# Fitting a minibinder to a bacterial plasmid stabilization protein

This site on a bacterial plasmid stabilization protein mixes hydrophobic side chains with charged and polar ones. A binder has to cover the greasy surface while compensating the polar groups for any water it displaces.

Target sequence: MDELTIVWTLTALKQRNQVFKYWNLRNNSNAYSKRLNLKIKEKTTLLKDFPEMGNPTEKLNLRKINLEHFSIFYKVFNYKIIIVAFWDNRQDPKTLLKFLKQN

Starting minibinder, 91 residues: MDDRLDTLADLKAFLREQRRDFERAFRERAPGRLSPGEVRARLRAVGDAFDAFERLLEAEAGGDPDAPVPVPEDPFDRLQDEKWDALAAIR

Modelled complex:
């Protein structure tokens, strides 16, 4: 009630899990993906205490934090931190812009 | 739009897609590596995990398909791990 909670959209979960799937298949192991997910949880948990820590973006109320070469996009609404995208910064930035405009 | 949670109906549709994709991949790869009995047992175990997770979401929504439901991260991650463990057994 008085604490912000972390929630994910399906789109963000699909993006994150596509990264996990890529590395799981390439490495024939989920060890990297599990380590990456621990780092993601550590980073997103900070948002509970510091919801404004992310850099503003061009879209209203949308903020971004970085984790290695990934970007985590989020909004704060109705006592929730809503993770709306998980993006590999090494991908084509035009594809990211297209996705952000649609959401 | 971007500030709204997905509904129970949306989450159930997503889970059903995930289950179909898993079952297709597993049935394609498992013959010749696992016995038919082992294939059935692993499909049942993962299916039970999907059913349990869906029941968790239904309880949160009070059974209302239009209710917004937050995706609980840790149970969702455990379900993904169950799928991986089954596929890893045939690699």
């Amino acid at each position: 009630m008085d604490e912000l909670t972390i929630v994910w959209t399906l789109t963000a979960l699909k993006q994150r899990n596509q990264v996990f799937k890529y590395w799981n298949l390439r490495n024939n192991s989920n060890a990297y993906s599990k380590r990456l997910n621990l780092k993601i949880k550590e980073k997103t948990t900070l948002l509970k205490d510091f919801p404004e820590m992310g850099n503003p973006t061009e879209k209203l109320n949308l903020r971004k934090i970085n984790l290695e070469h990934f970007s985590i996009f989020y909004k704060v609404f109705n006592y929730k931190i809503i993770i709306v995208a998980f993006w590999d910064n090494r991908q084509d930035p035009k594809t990211l812009l297209k996705f952000l405009k649609q959401n | 739009m971007d500030d709204r949670l997905d509904t129970l109906a949306d989450l159930k549709a997503f889970l059903r897609e995930q289950r179909r994709d898993f079952e297709r991949a597993f049935r394609e790869r498992a013959p010749g590596r696992l016995s038919p009995g082992e294939v059935r047992a692993r499909l049942r175990a993962v299916g039970d995990a999907f059913d349990a997770f869906e029941r968790l979401l239904e309880a949160e929504a009070g059974g209302d398909p239009d209710a917004p439901v937050p995706v609980p991260e840790d149970p969702f991650d455990r379900l993904q791990d169950e799928k991986w463990d089954a596929l890893a057994a045939i690699r």

All structures and effects on binding here come from computational prediction, not from measurement. Each candidate is compared with the template, the best design so far, and every mutation is in the binder.

## 1. What does D2S+Q18E do?

It is predicted to stabilize the complex and becomes the template. S2 stays against the target's N103 and adds a hydrogen bond to its backbone, while position 18 has no steady contact before or after. The new bond may explain the gain, but neither mutation is tested alone.

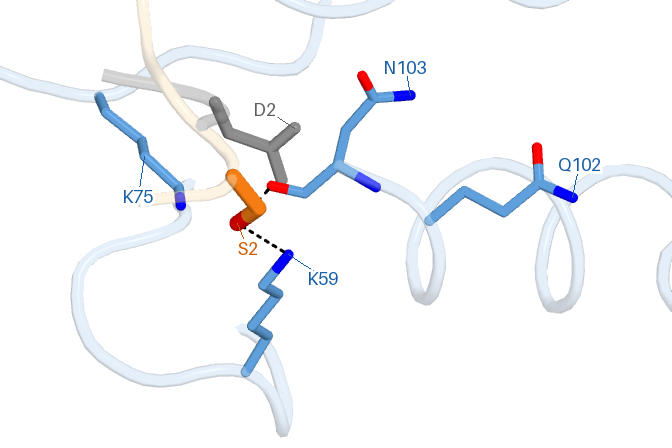
D2S, with the old side chain gray, the new one orange, and target residues K59, K75, Q102 and N103 blue. Throughout, dashed lines are the polar contacts of just the one model drawn; the discussion ignores those that don't recur across predictions.

## 2. How does S2N+D6Y fare?

This candidate ranks lower. N2 gives up the hydrogen bond to target N103, and Y6, although it lies against target T9 and L10, loses aspartate's bond to the L10 backbone. Either loss could be responsible.

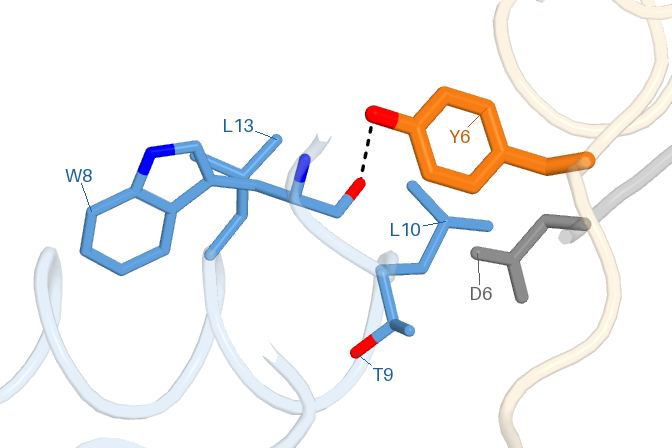
D6Y beside target W8, T9, L10 and L13.

## 3. What follows from D10Y+D81T?

The pair is predicted to be harmful. Y10 makes fuller contact with the target's L10, but T81 cannot keep aspartate's salt bridge to target K34, and the binder's D6 loses its packing against L10. The losses plausibly outweigh the added contact.

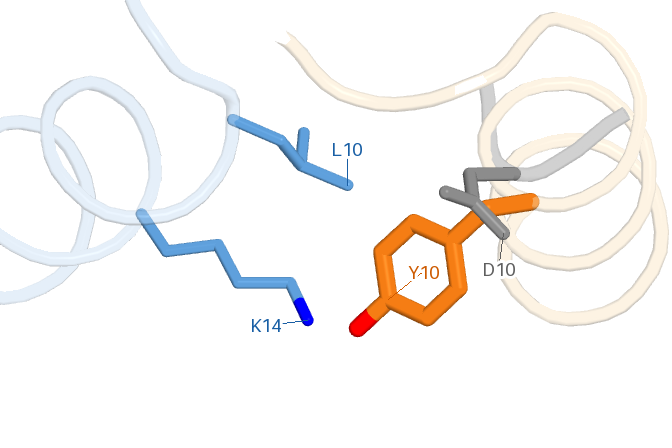
D10Y near target L10 and K14.

## 4. Where does F76L+Q80R rank?

Far lower than the template. In the binder's third helix, L76 still meets target L13, while R80 reaches target F20 but brings a positive charge close to target R16. Salt bridges to the target's R16 and K34 disappear. This candidate cannot separate the effect of the missing ring from that of the added charge.

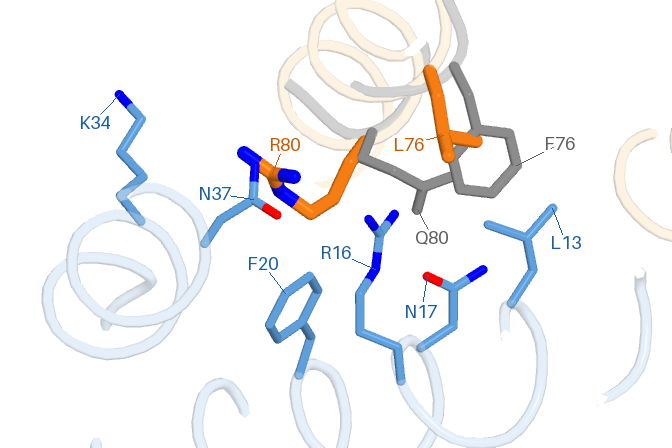
F76L+Q80R among target L13, R16, N17, F20, K34 and N37.

## 5. What is the effect of E73Q?

It is predicted to stabilize the complex greatly, and is carried forward. E73 forms a salt bridge with target R16. With glutamine there, the binder shifts: Q73 pairs backbone to backbone with target I6, nestles against I6 and W8, and hydrogen bonds to target W8 and T44. The binder's V71 also gains a backbone bond with W8.

Unlike glutamate, glutamine's side chain can donate hydrogen bonds and costs less to bury. That probably suits the target's strand well enough to repay the salt bridges lost here and elsewhere.

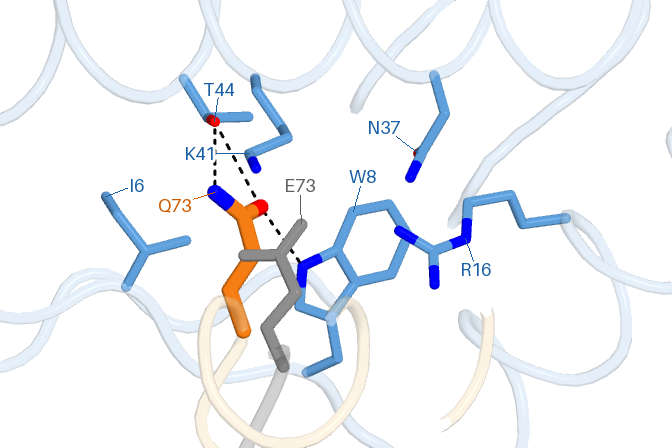
E73Q with target I6, W8, R16, N37, K41 and T44.

## 6. How does Q80S compare?

The mutation is predicted to destabilize the complex. Q80 only brushes target N17 and F20, and the shorter serine grazes N17 alone. The binder shifts, and its Q73 loses hydrogen bonds to target I6 and T44, so the cost may be indirect.

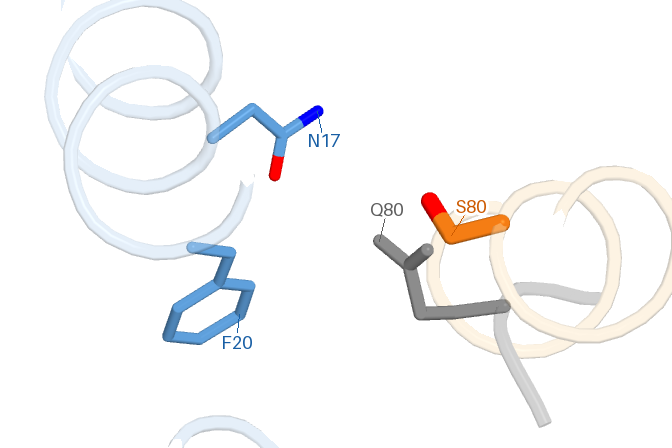
Q80S facing target N17 and F20.

## 7. What happens with V71L?

It is predicted to be harmless but brings no gain, so the template keeps valine. Leucine retains this loop's backbone bond to target W8 and its contact with target L13, which may be why the reduced packing against W8 is tolerated.

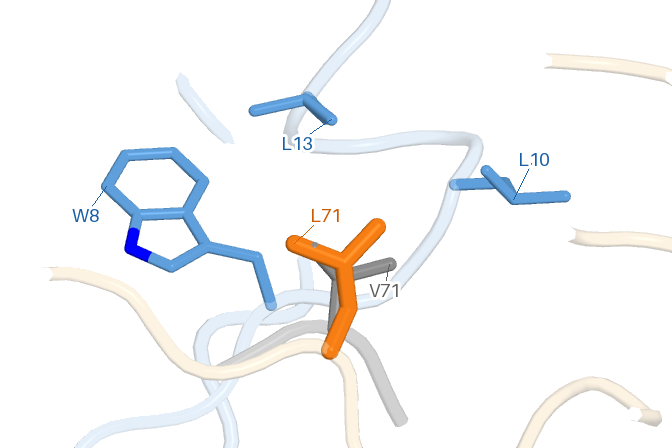
V71L next to target W8, L10 and L13.

## 8. What comes of M1R+E18R+W84S?

The candidate ranks much lower. W84 spreads its broad indole ring over target F20, N30, S33 and K34, whereas serine scarcely reaches N30. R18 loses glutamate's salt bridge with target K21, and R1 only skims the target's C-terminus. The lost ring is a likely cause, though the charge reversal may contribute.

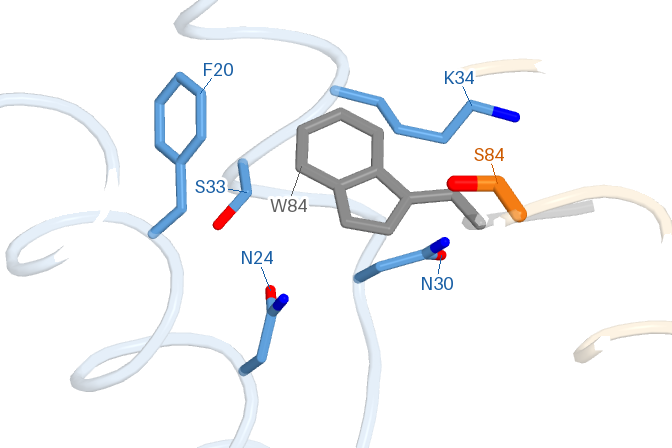
W84S amid target F20, N24, N30, S33 and K34.

## 9. And D3Q+W84S?

This combination is predicted to be harmful. Q3 hydrogen bonds to target K75 and S84 to target N30, yet these polar contacts apparently fail to replace the surface that tryptophan covers.

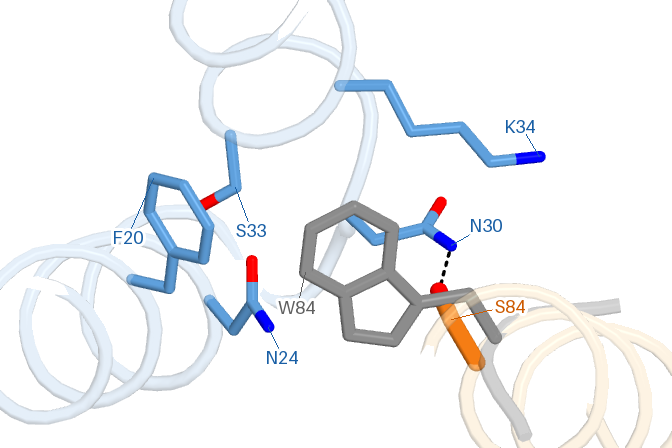
W84S and the target's F20, N24, N30, S33 and K34.

## 10. How does the complex respond to F76Y+A89S?

The pair is predicted to be helpful, and both mutations enter the template. Y76 keeps an aromatic ring against target L13 and, now carrying a hydroxyl, adds a hydrogen bond to target N17. Position 89 makes no lasting contact either way, so tyrosine is the likelier contributor, although it is not tested alone.

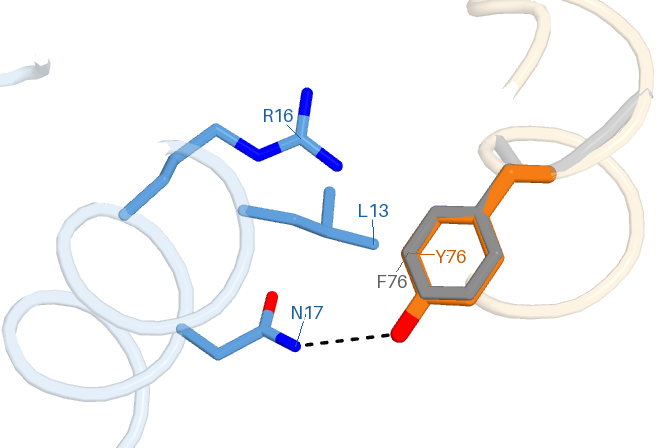
F76Y alongside target L13, R16 and N17.

## 11. What does D6V+V71F bring?

A large predicted destabilization of the complex. The binder moves, and the backbone bond with target W8 passes from position 71 to V6. F71 touches only target L13, and the binder's Q73 loses its pairing with target I6. Phenylalanine may be too bulky here, or V6 may favor a competing arrangement.

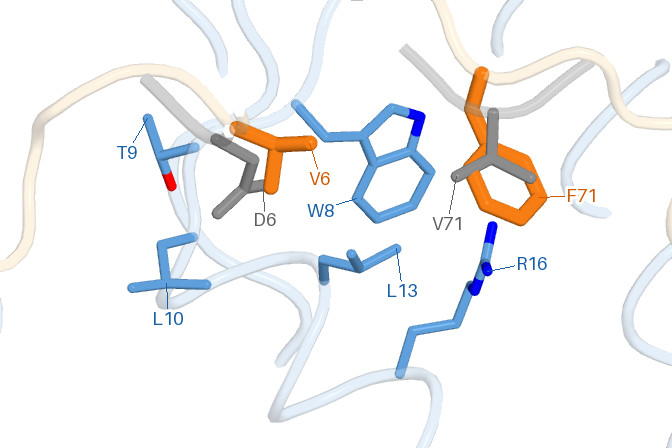
D6V+V71F near target W8, T9, L10, L13 and R16, with the old binder laid onto the new pose.

## 12. How does M1L+S2D+D6S turn out?

It ranks higher and becomes the template. Where M1 rests against target Q102, L1 settles among the target's hydrophobic L62, V84, F99 and L100, and its backbone hydrogen bonds to F99 and N103. The binder's D3 gains a salt bridge with target K59.

Position 2 returns to aspartate with only glancing contacts, and S6 stays beside target L10 without the former hydrogen bond. Burying leucine is a plausible source of the gain, but the mutations are not separated.

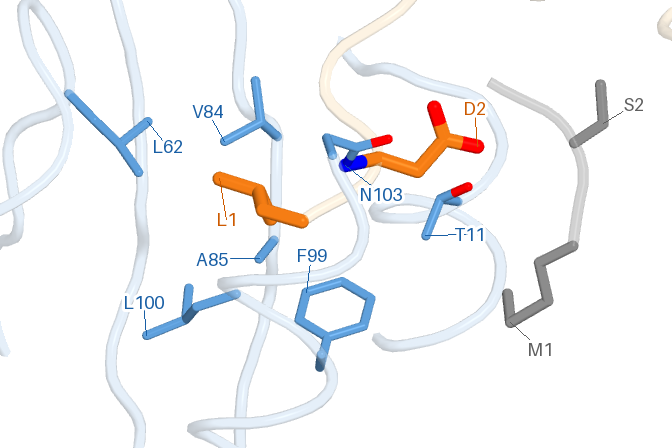
M1L+S2D near target L62, V84, F99, L100 and N103, with the old binder laid onto the new pose.

## 13. What does Q80R do alone?

It ranks about level, and Q80 stays. Arginine keeps contact with target F20, but loses the hydrogen bond to target N17 and sits near the like-charged target R16. The contacts do not explain why this is tolerated. The result points toward F76L as the trouble in candidate 4, though the template has since changed.

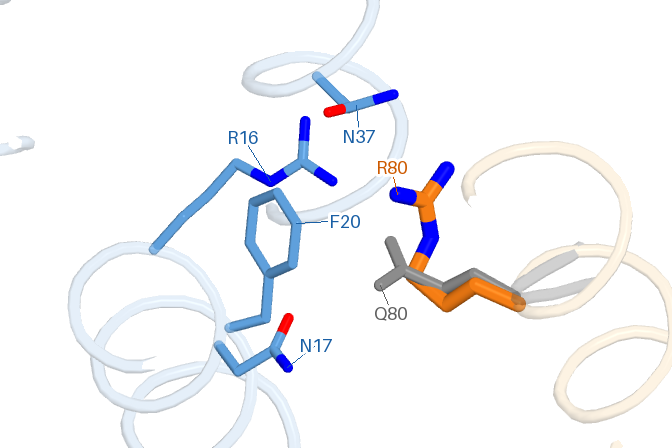
Q80R with target R16, N17, F20 and N37.

## 14. What is the result of D3V+W84T?

Together they are predicted to destabilize the complex. V3 still touches target K75 and V84 but forfeits the salt bridges to target K59 and K75. T84 hardly reaches the target helix that tryptophan covers. Both losses could matter.

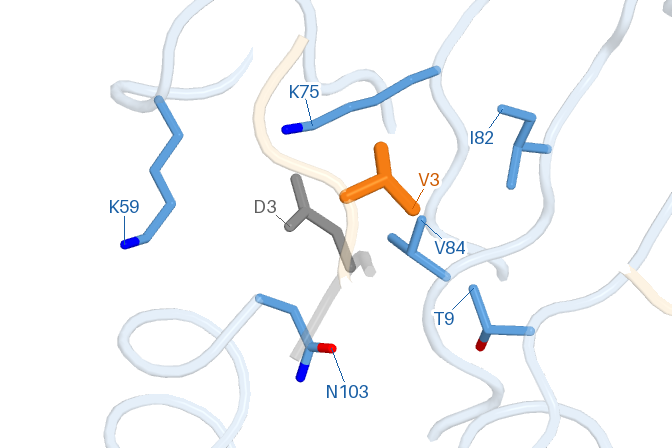
D3V among target T9, K59, K75, I82, V84 and N103.

## 15. Where does S6T land?

About even with the template, which retains serine. Both small side chains lie against target L10, and threonine's extra methyl group seems to add little.

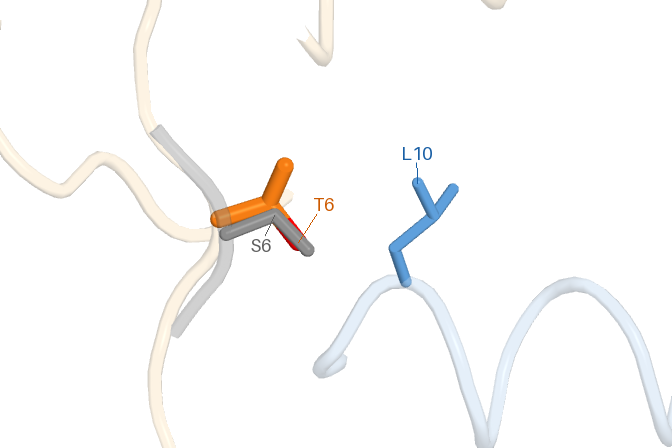
S6T beside target L10.

## 16. What about D2Y+Y76T?

The pair is predicted to be very harmful. T76 still contacts target L13 but has no ring, and hydrogen bonds to target R16 instead of N17. Y2 finds no steady partner, while its neighbor D3 loses contact with target K59, K75 and V84. The damage could arise at either site.

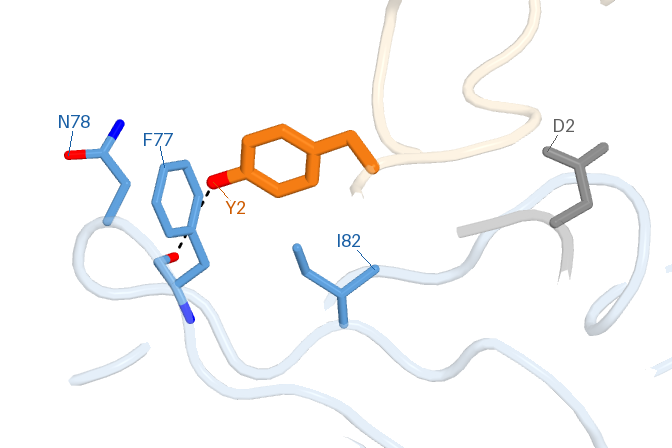
D2Y near target F77, N78 and I82, with the old binder laid onto the new pose.

## 17. How does R4K+V71R rank?

It ranks far lower. Position 4 gives up only a faint contact with target T9, whereas R71 loses valine's hold on target W8 and L13. The binder's Q73 also comes unpaired from target I6. A long, charged side chain probably fits this hydrophobic spot poorly, though R4K cannot be excluded.

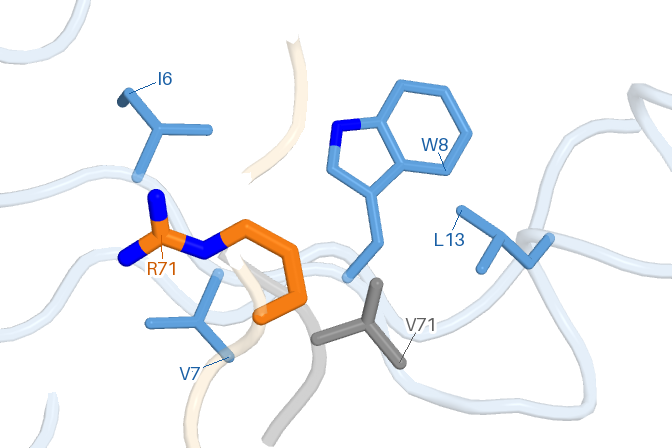
V71R by target I6, V7, W8 and L13.

## Which design ranks highest?

Candidate 12, which ranks far above the start. It carries M1L+D6S+Q18E+E73Q+F76Y+A89S, the early D2S having been reversed.

Final sequence: LDDRLSTLADLKAFLREERRDFERAFRERAPGRLSPGEVRARLRAVGDAFDAFERLLEAEAGGDPDAPVPVPQDPYDRLQDEKWDALASIR

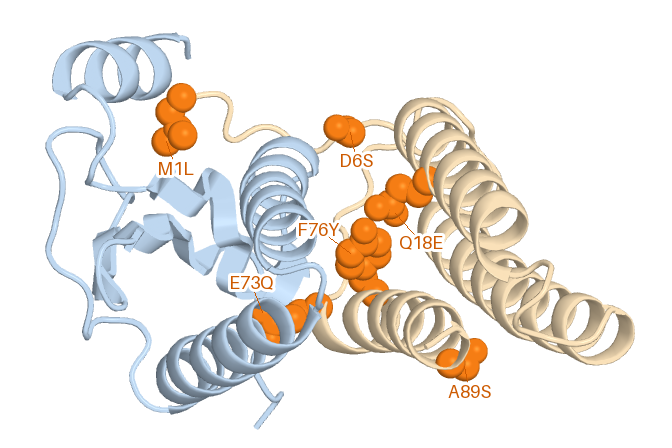
The whole final complex, with the target pale blue, the binder pale orange and side chains that differ from the start as orange spheres.

## What does this target want from a binder?

The predictions most clearly favor glutamine at binder position 73, with valine or leucine at 71, so that the backbone pairs with the target's strand at I6 and W8.

Along the binder's third helix, they favor aromatic rings: tyrosine at 76 against target L13 and N17, and tryptophan at 84 across target F20, N30, S33 and K34. Position 80 appears to need a long side chain such as glutamine or arginine. Near the N-terminus, the favored design has leucine at 1 in the target's hydrophobic cluster, aspartate at 3 beside target K59 and K75, and a small residue at 6.

The predictions disfavor serine at 80. On the less direct evidence of combined mutations, they also argue against phenylalanine or arginine at 71, tyrosine or valine at 6, and removing the ring at 76 or 84.